# Mutating a minibinder against HypA

The target is the hydrogenase nickel incorporation protein HypA from Nitrosocosmicus.

Target sequence: MTKMIKLKVIPLPAEGSRTLFSTHDKDALVKGIENETYLCGNCEFVLAENVIPNTYTSIVFECPECKSYNEITS

Starting binder: SEEEILEEVKRRFEEEVRRIEEEGPGQKIMPIFVEGREAIFPMPSHKPEVSGTIPINDNSYLKLRIIKEGEGKYELEAEIKRRKSQ

The two are predicted to dock like this:
Amino acid sequence: MTKMIKLKVIPLPAEGSRTLFSTHDKDALVKGIENETYLCGNCEFVLAENVIPNTYTSIVFECPECKSYNEITS
Amino acid sequence: SEEEILEEVKRRFEEEVRRIEEEGPGQKIMPIFVEGREAIFPMPSHKPEVSGTIPINDNSYLKLRIIKEGEGKYELEAEIKRRKSQ
């Protein structure tokens, strides 16, 4: 069963201060074959689908739908 | 130096492209060493491009864009950016 994790919305990080993933498309930034799926904390857009746990703990995801910034920790 | 960082990124990118061809589908992550730290960057799999940034130091960061032009065909755009001072 895929584990759905709602990420923590954070303020805009300082320019270039974080490892940041973004895209122009309205589709998940990452798709894999494992059992974790990350949702945007603001709008619940699927940011990363079926990924390996603990791979993205230091990464910030920019939601392509609402443009919020999301992180996994806490 | 900036030239050395960009050459390392290009080398890692070319290695990851070869790994994708050899190992097939899965979660595609390119490891990059920047200033002695390991960072990761996703390869596009289901969409035409992924963009992002990776910190280098207090004054600069790496801006990346990887484009999937077709099956097994990838293009890398890499640039070192300076953070604006106040």
């Amino acid at each position: 069963m895929t584990k759905m994790i709602k990420l923590k919305v954070i303020p805009l990080p300082a320019e270039g201060s974080r490892t940041l993933f973004s895209t122009h498309d309205k589709d998940a930034l990452v798709k894999g074959i494992e059992n974790e799926t990350y949702l945007c904390g603001n709008c619940e857009f699927v940011l990363a689908e079926n990924v390996i746990p603990n791979t993205y703990t230091s990464i910030v995801f920019e939601c392509p739908e609402c443009k919020s910034y999301n992180e996994i920790t806490s | 130096s900036e030239e050395e960082i960009l050459e390392e990124v290009k080398r890692r990118f070319e290695e990851e492209v070869r790994r994708i061809e050899e190992e097939g589908p899965g979660q595609k992550i390119m490891p990059i060493f920047v200033e002695g730290r390991e960072a990761i960057f996703p390869m596009p799999s289901h969409k035409p491009e992924v963009s992002g940034t990776i910190p280098i130091n207090d004054n600069s960061y790496l801006k990346l864009r990887i484009i999937k032009e077709g099956e097994g065909k990838y293009e890398l755009e890499a640039e070192i950016k300076r953070r604006k001072s106040q």

All structures and binding effects here are a model's predictions, presumably reasonable but never measured.

## K to P at position 47, E to N at 49, Y to H at 61

This candidate ranks lower than the start. The model cannot place it reliably, so no single mutation can be blamed. In the starting binder, which remains the working design, K47 touches target D25, E49's backbone hydrogen-bonds to target T23, and Y61 meets target E15 and G16.

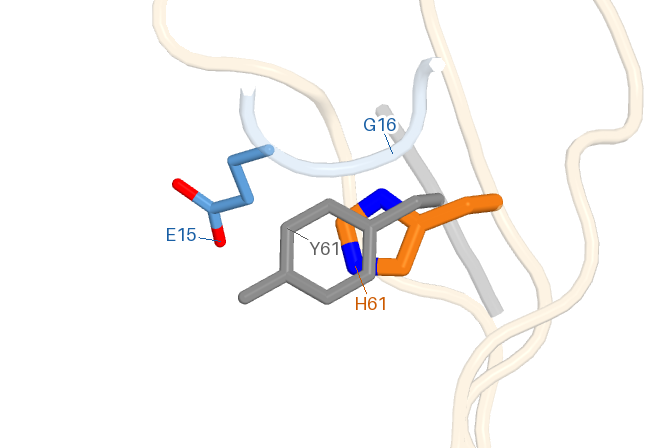
Y to H at position 61 near target E15 and G16, with the old side chain gray, the new one orange and target residues blue. Here and below, any dashes link polar atoms that lie close in one sampled model; only those that persist from model to model count as bonds in the text.

## K to L at position 47

Predicted binding is improved. In this binder loop, lysine touches only target D25, while leucine also reaches T23 and L29. A branched hydrocarbon probably suits their nonpolar surfaces better than a charged chain. This becomes the working design.

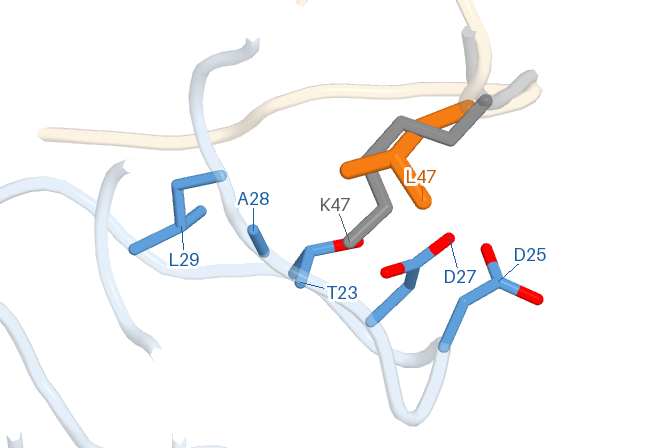
K to L at position 47, with target T23, D25 and L29.

## Q to V at position 27

Predicted binding is essentially unchanged. The loop glutamine lies against target V30, V51 and Y56, hydrogen-bonding to Y56, whereas valine touches only G32. Those glutamine contacts appear dispensable, though the mutation is not kept.

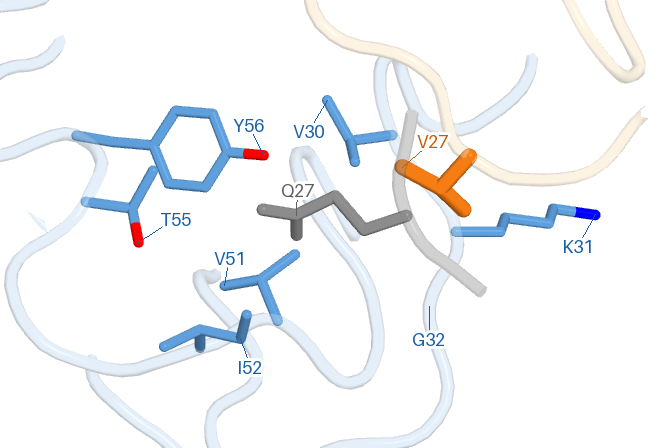
Q to V at position 27, with target V30, G32, V51 and Y56.

## L to V at position 47, E to D at 49, I to V at 54

The candidate comes out behind in the prediction. Binder V47 touches target D27 but loses L29, and D49's side chain bonds to target T23 instead of H24. Position 54 grazes target T19 either way. Shorter reach may be the cost, and L47 and E49 stay.

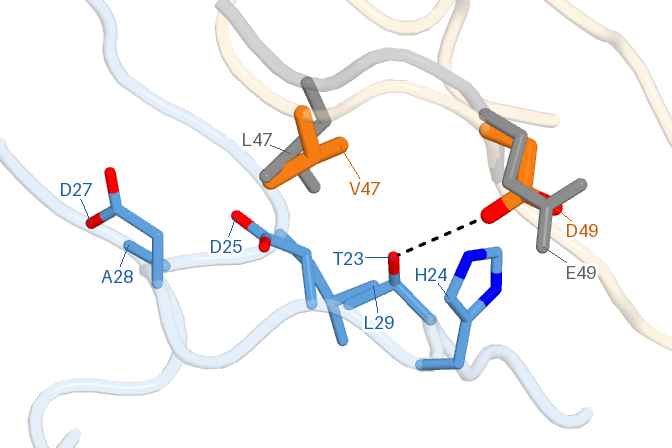
L to V at position 47 and E to D at 49, with target T23, H24 and L29.

## L to Y at position 47

The predicted effect is negative. Tyrosine gives up leucine's packing and only brushes target D25, while binder H46 loses its hydrogen bond to the backbone of target A28. The ring seems to fit poorly and unsettle the loop.

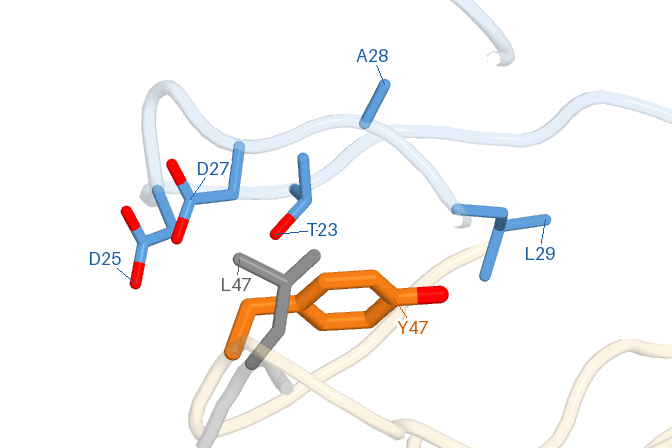
L to Y at position 47, with target D25, A28 and L29.

## Y to R at position 61

Predicted binding is sharply reduced. Tyrosine, on the binder's fourth strand, covers target E15 and G16 and hydrogen-bonds to E15. Arginine could in principle pair with that glutamate, yet no reliable complex emerges. A broad ring may matter more here than opposite charge.

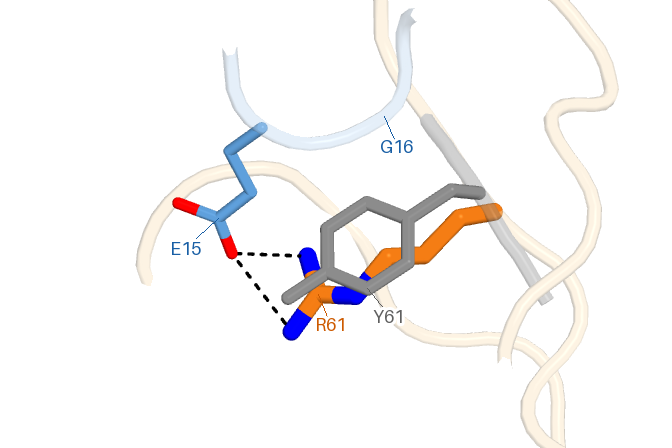
Y to R at position 61, with target E15 and G16.

## V to A at position 17, P to E at 25, P to D at 55

This candidate ranks far lower, and its placement is uncertain. In the working design, helical V17 has no steady target contact and P25 only skims target I33. P55 rests on target S17, R18 and T19, making its replacement the likeliest cause.

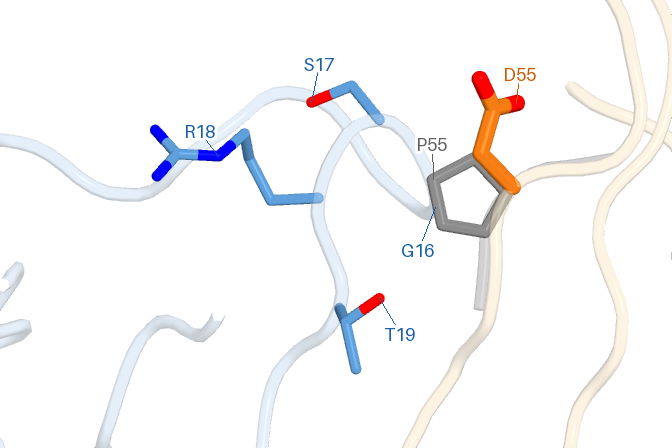
P to D at position 55, with target S17, R18 and T19.

## Q to V at position 27, K to R at 28, P to K at 48

The candidate comes out ahead in the prediction and becomes the working design. Binder V27 again touches target G32, and R28 makes no steady contact. K48 keeps proline's packing against target D25 and adds a backbone hydrogen bond to it, while binder E49 gains one to target H24's backbone. Freeing the loop from proline, which lacks a backbone NH, may help, but that mutation is not isolated.

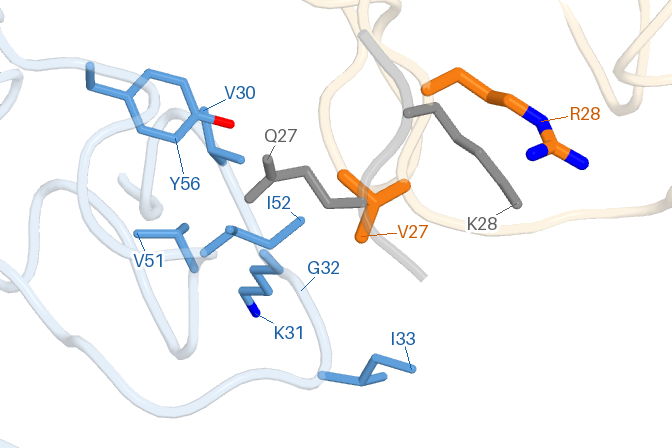
Q to V at position 27 and K to R at 28, with target V30, G32 and Y56.

## E to S at position 49, T to K at 53, P to E at 55

The predicted effect is strongly negative, and the model settles on no dependable arrangement. All three sit on the binder's third strand, where E49 bonds to target T23, H24 and D25, T53 bonds to R18 and L20, and P55 rests on R18 and T19. Together, the mutations may disrupt strand pairing with the target.

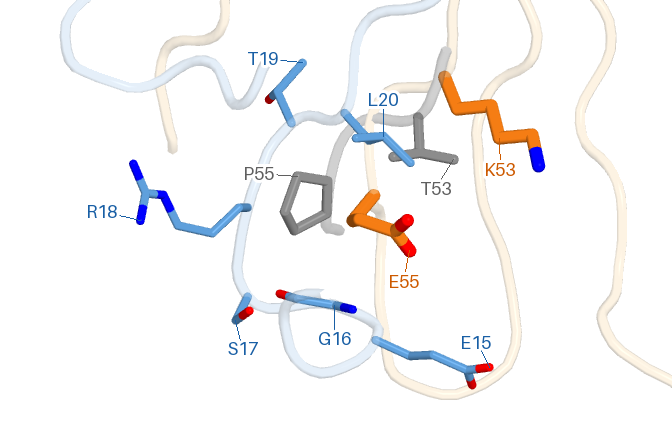
P to E at position 55 and T to K at 53, with target R18, T19 and L20.

## I to T at position 40, F to W at 41, K to R at 48

This candidate is inferior by the score. On the binder's second strand, I40 packs against target Y56 and I59, but the smaller, polar threonine hardly reaches Y56. W41 retains contact with target F21, and R48 adds a salt bridge to target D25. Lost hydrophobic packing may outweigh that bridge.

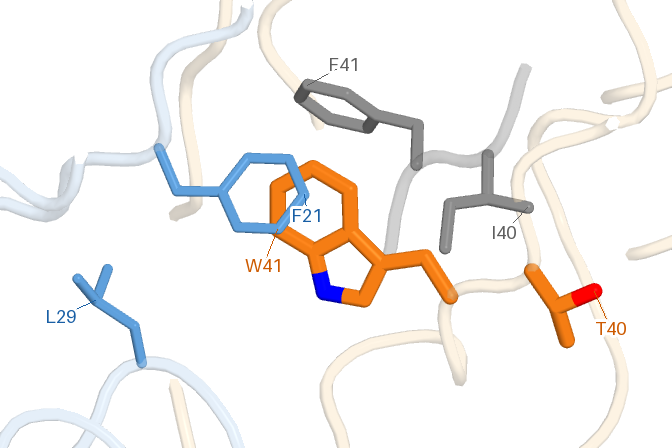
I to T at position 40 and F to W at 41, with target F21 and L29 and the old binder laid onto the new pose.

## L to Q at position 47

Predicted binding is reduced. Glutamine hydrogen-bonds to the backbone of target A28 and L29, but of leucine's packing against T23, D25, D27 and L29, only D25 remains. The polar bonds apparently cannot replace a close nonpolar fit.

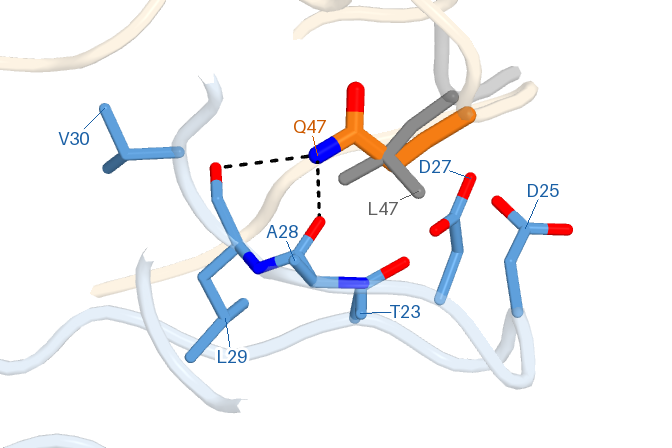
L to Q at position 47, with target D25, A28 and L29.

## R to E at position 11

The ranking barely moves, and the mutation is not kept. Neither side chain on this binder helix steadily contacts the target, which may explain why reversing the charge is tolerated.

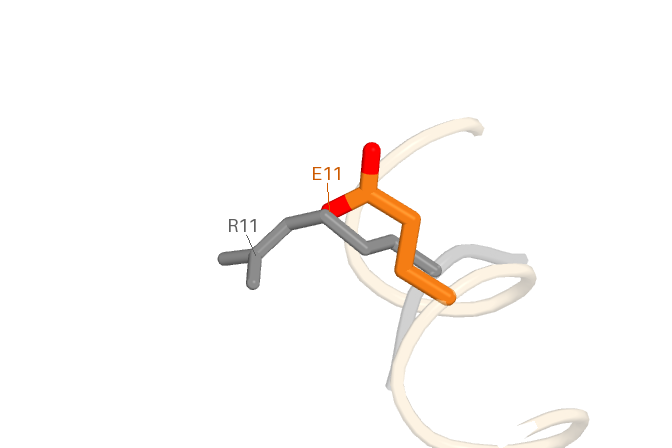
R to E at position 11, with no target residue close enough to draw.

## V to Q at position 27, H to D at 46, E to Y at 49

The candidate falls far behind in the prediction. Binder H46 lies against target D27, V30 and K31 and bonds to A28's backbone. Aspartate trades this for a salt bridge to K31 and possible repulsion from D27. Y49 packs against target H24 but loses the backbone bond to D25. Q27 regains its bond to target Y56, so the changes at 46 and 49 look more suspect.

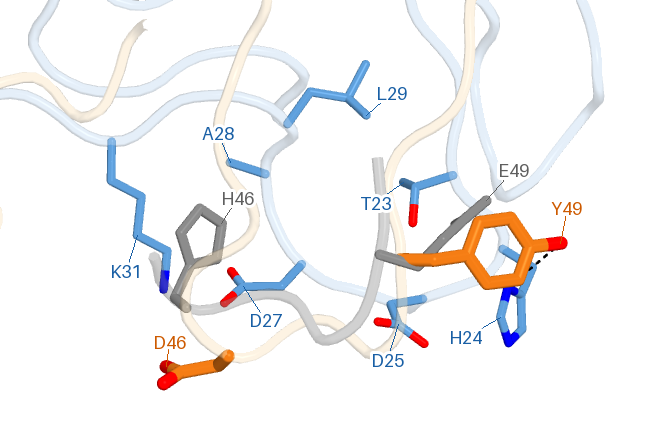
E to Y at position 49 and H to D at 46, with target H24, D27 and K31.

## F to Y at position 41, K to E at 48, G to S at 52

This candidate ranks lower. The more polar Y41 loosens its contact with target F21, while S52 gains contact there and bonds to target L20's backbone. Binder S51 loses a bond to target S22. E48 preserves lysine's contacts but puts an acid beside target D25. Any of these could contribute.

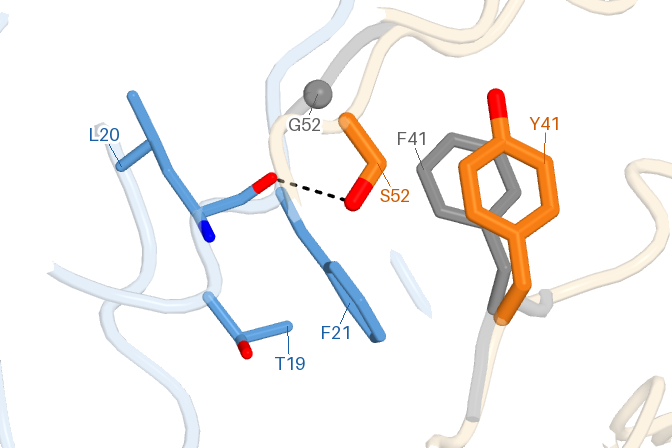
G to S at position 52 and F to Y at 41, with target L20 and F21.

## P to E at position 42, H to N at 46, E to G at 49

The predicted effect is negative. Binder position 42 moves from target F21 to L29, V30 and Y56, and G49 keeps only a backbone bond with target H24. N46 has none of histidine's steady contacts. The new contacts seem insufficient to offset a looser loop.

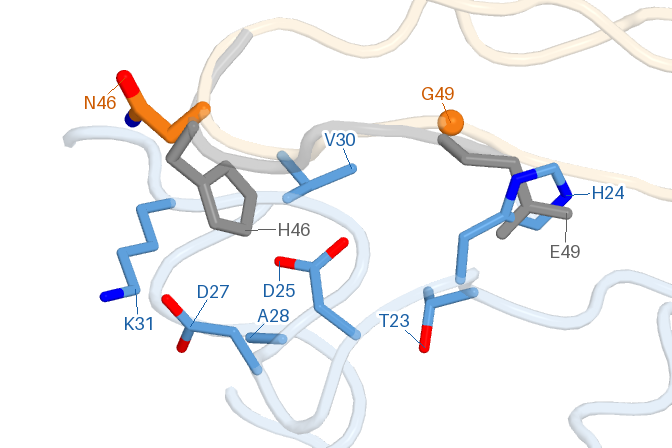
E to G at position 49 and H to N at 46, with target H24, D27 and K31.

## P to E at position 25, P to E at 31, Y to W at 61

This candidate is superior by the score and becomes the working design. Binder positions 25 and 31 have no steady target contact before or after. W61 still covers target E15 and G16 but lacks tyrosine's hydrogen bond, and binder R83 loses some contact there too. The larger ring may help, although the contacts do not explain the gain and the glutamates could act indirectly.

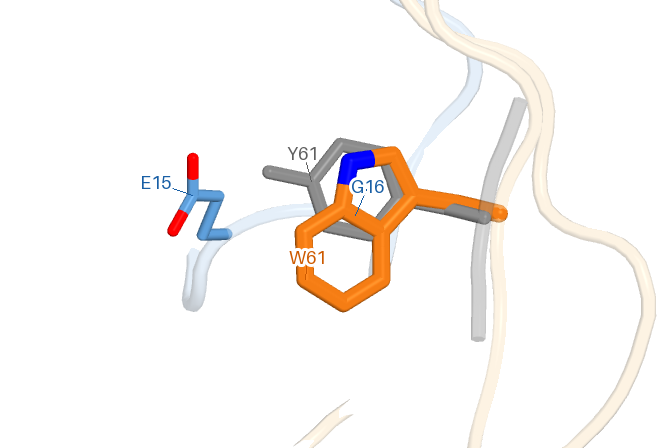
Y to W at position 61, with target E15 and G16.

## P to D at position 55

Predicted binding is greatly reduced. Proline rests on target R18 and T19, whereas aspartate shifts to G16 and S17, forming a backbone bond with G16. Proline's rigid, nonpolar ring may hold this end of the strand in place. This mutation alone could account for the earlier drop when it accompanied mutations at 17 and 25.

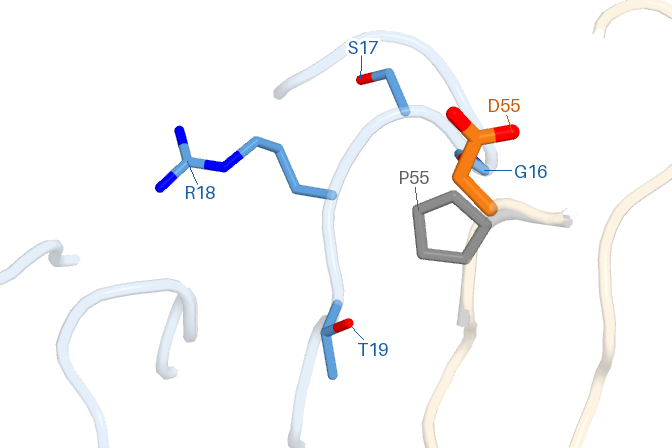
P to D at position 55, with target G16, S17, R18 and T19.

## I to W at position 40, P to Y at 42, P to E at 55

The candidate ranks much lower. Binder I40 packs against target F21 and Y56, but tryptophan only grazes F21 and T55. Position 42 trades target F21 for V30, and E55 merely skims target G16 through T19. Added bulk and the acid at 55 are both plausible causes.

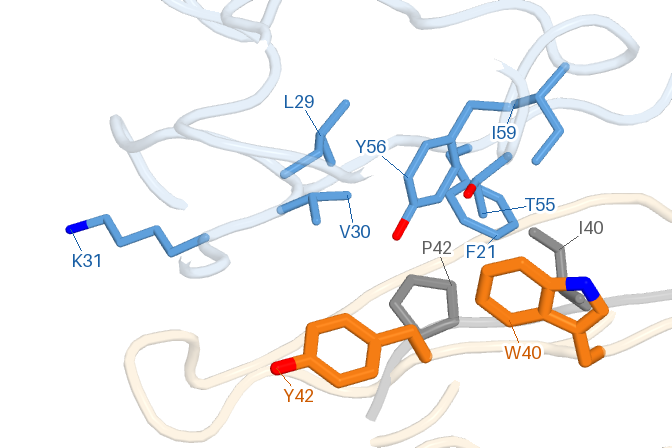
I to W at position 40 and P to Y at 42, with target F21, V30 and Y56.

## I to P at position 40, H to F at 46, L to F at 47

The prediction puts this candidate far behind. P40 makes only glancing contacts, F46 lacks histidine's bond to target A28, and F47 touches only A28. Binder E49 and S51 also lose hydrogen bonds, suggesting that poor packing disturbs the neighboring strand.

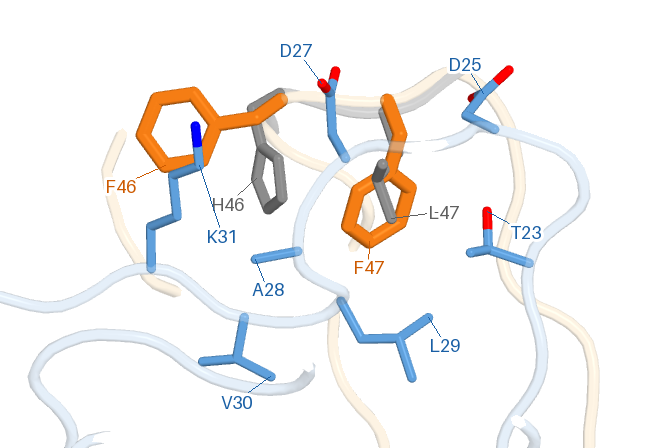
L to F at position 47 and H to F at 46, with target D27, A28, L29 and K31.

## The best design and what HypA favors

The best design ranks far above the start and has a confidently predicted interface. It carries E25, V27, R28, E31, L47, K48 and W61.

Final sequence: SEEEILEEVKRRFEEEVRRIEEEGEGVRIMEIFVEGREAIFPMPSHLKEVSGTIPINDNSWLKLRIIKEGEGKYELEAEIKRRKSQ

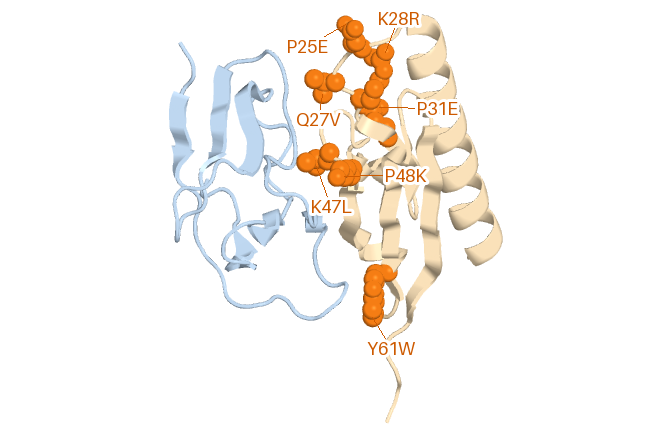
The final complex, with the target pale blue, the binder pale orange and side chains that differ from the start as orange spheres.

The predictions favor a binder strand that pairs with the target's L20–S22 strand through S51 and T53. At one end, E49 hydrogen-bonds to target T23, H24 and D25. At the other, P55 rests on target R18 and T19, and every candidate with an acid at 55 ranks far lower.

In the adjoining binder loop, the clearest preference is leucine at 47, which beats lysine, tyrosine and glutamine in direct comparisons. The predictions also favor histidine at 46 and a residue at 48 whose backbone can bond to target D25, though that evidence comes from combined mutations.

Nonpolar I40, F41 and P42 cover target F21, and candidates that alter their size or polarity rank lower, again alongside other mutations. Over target E15 and G16, the predictions favor tyrosine or tryptophan at 61 and disfavor arginine. Binder positions 11 and 27 tolerate the swaps tried. Overall, the predictions favor preserving close packing and backbone pairing, and avoiding trades of either for a new salt bridge or side-chain hydrogen bond.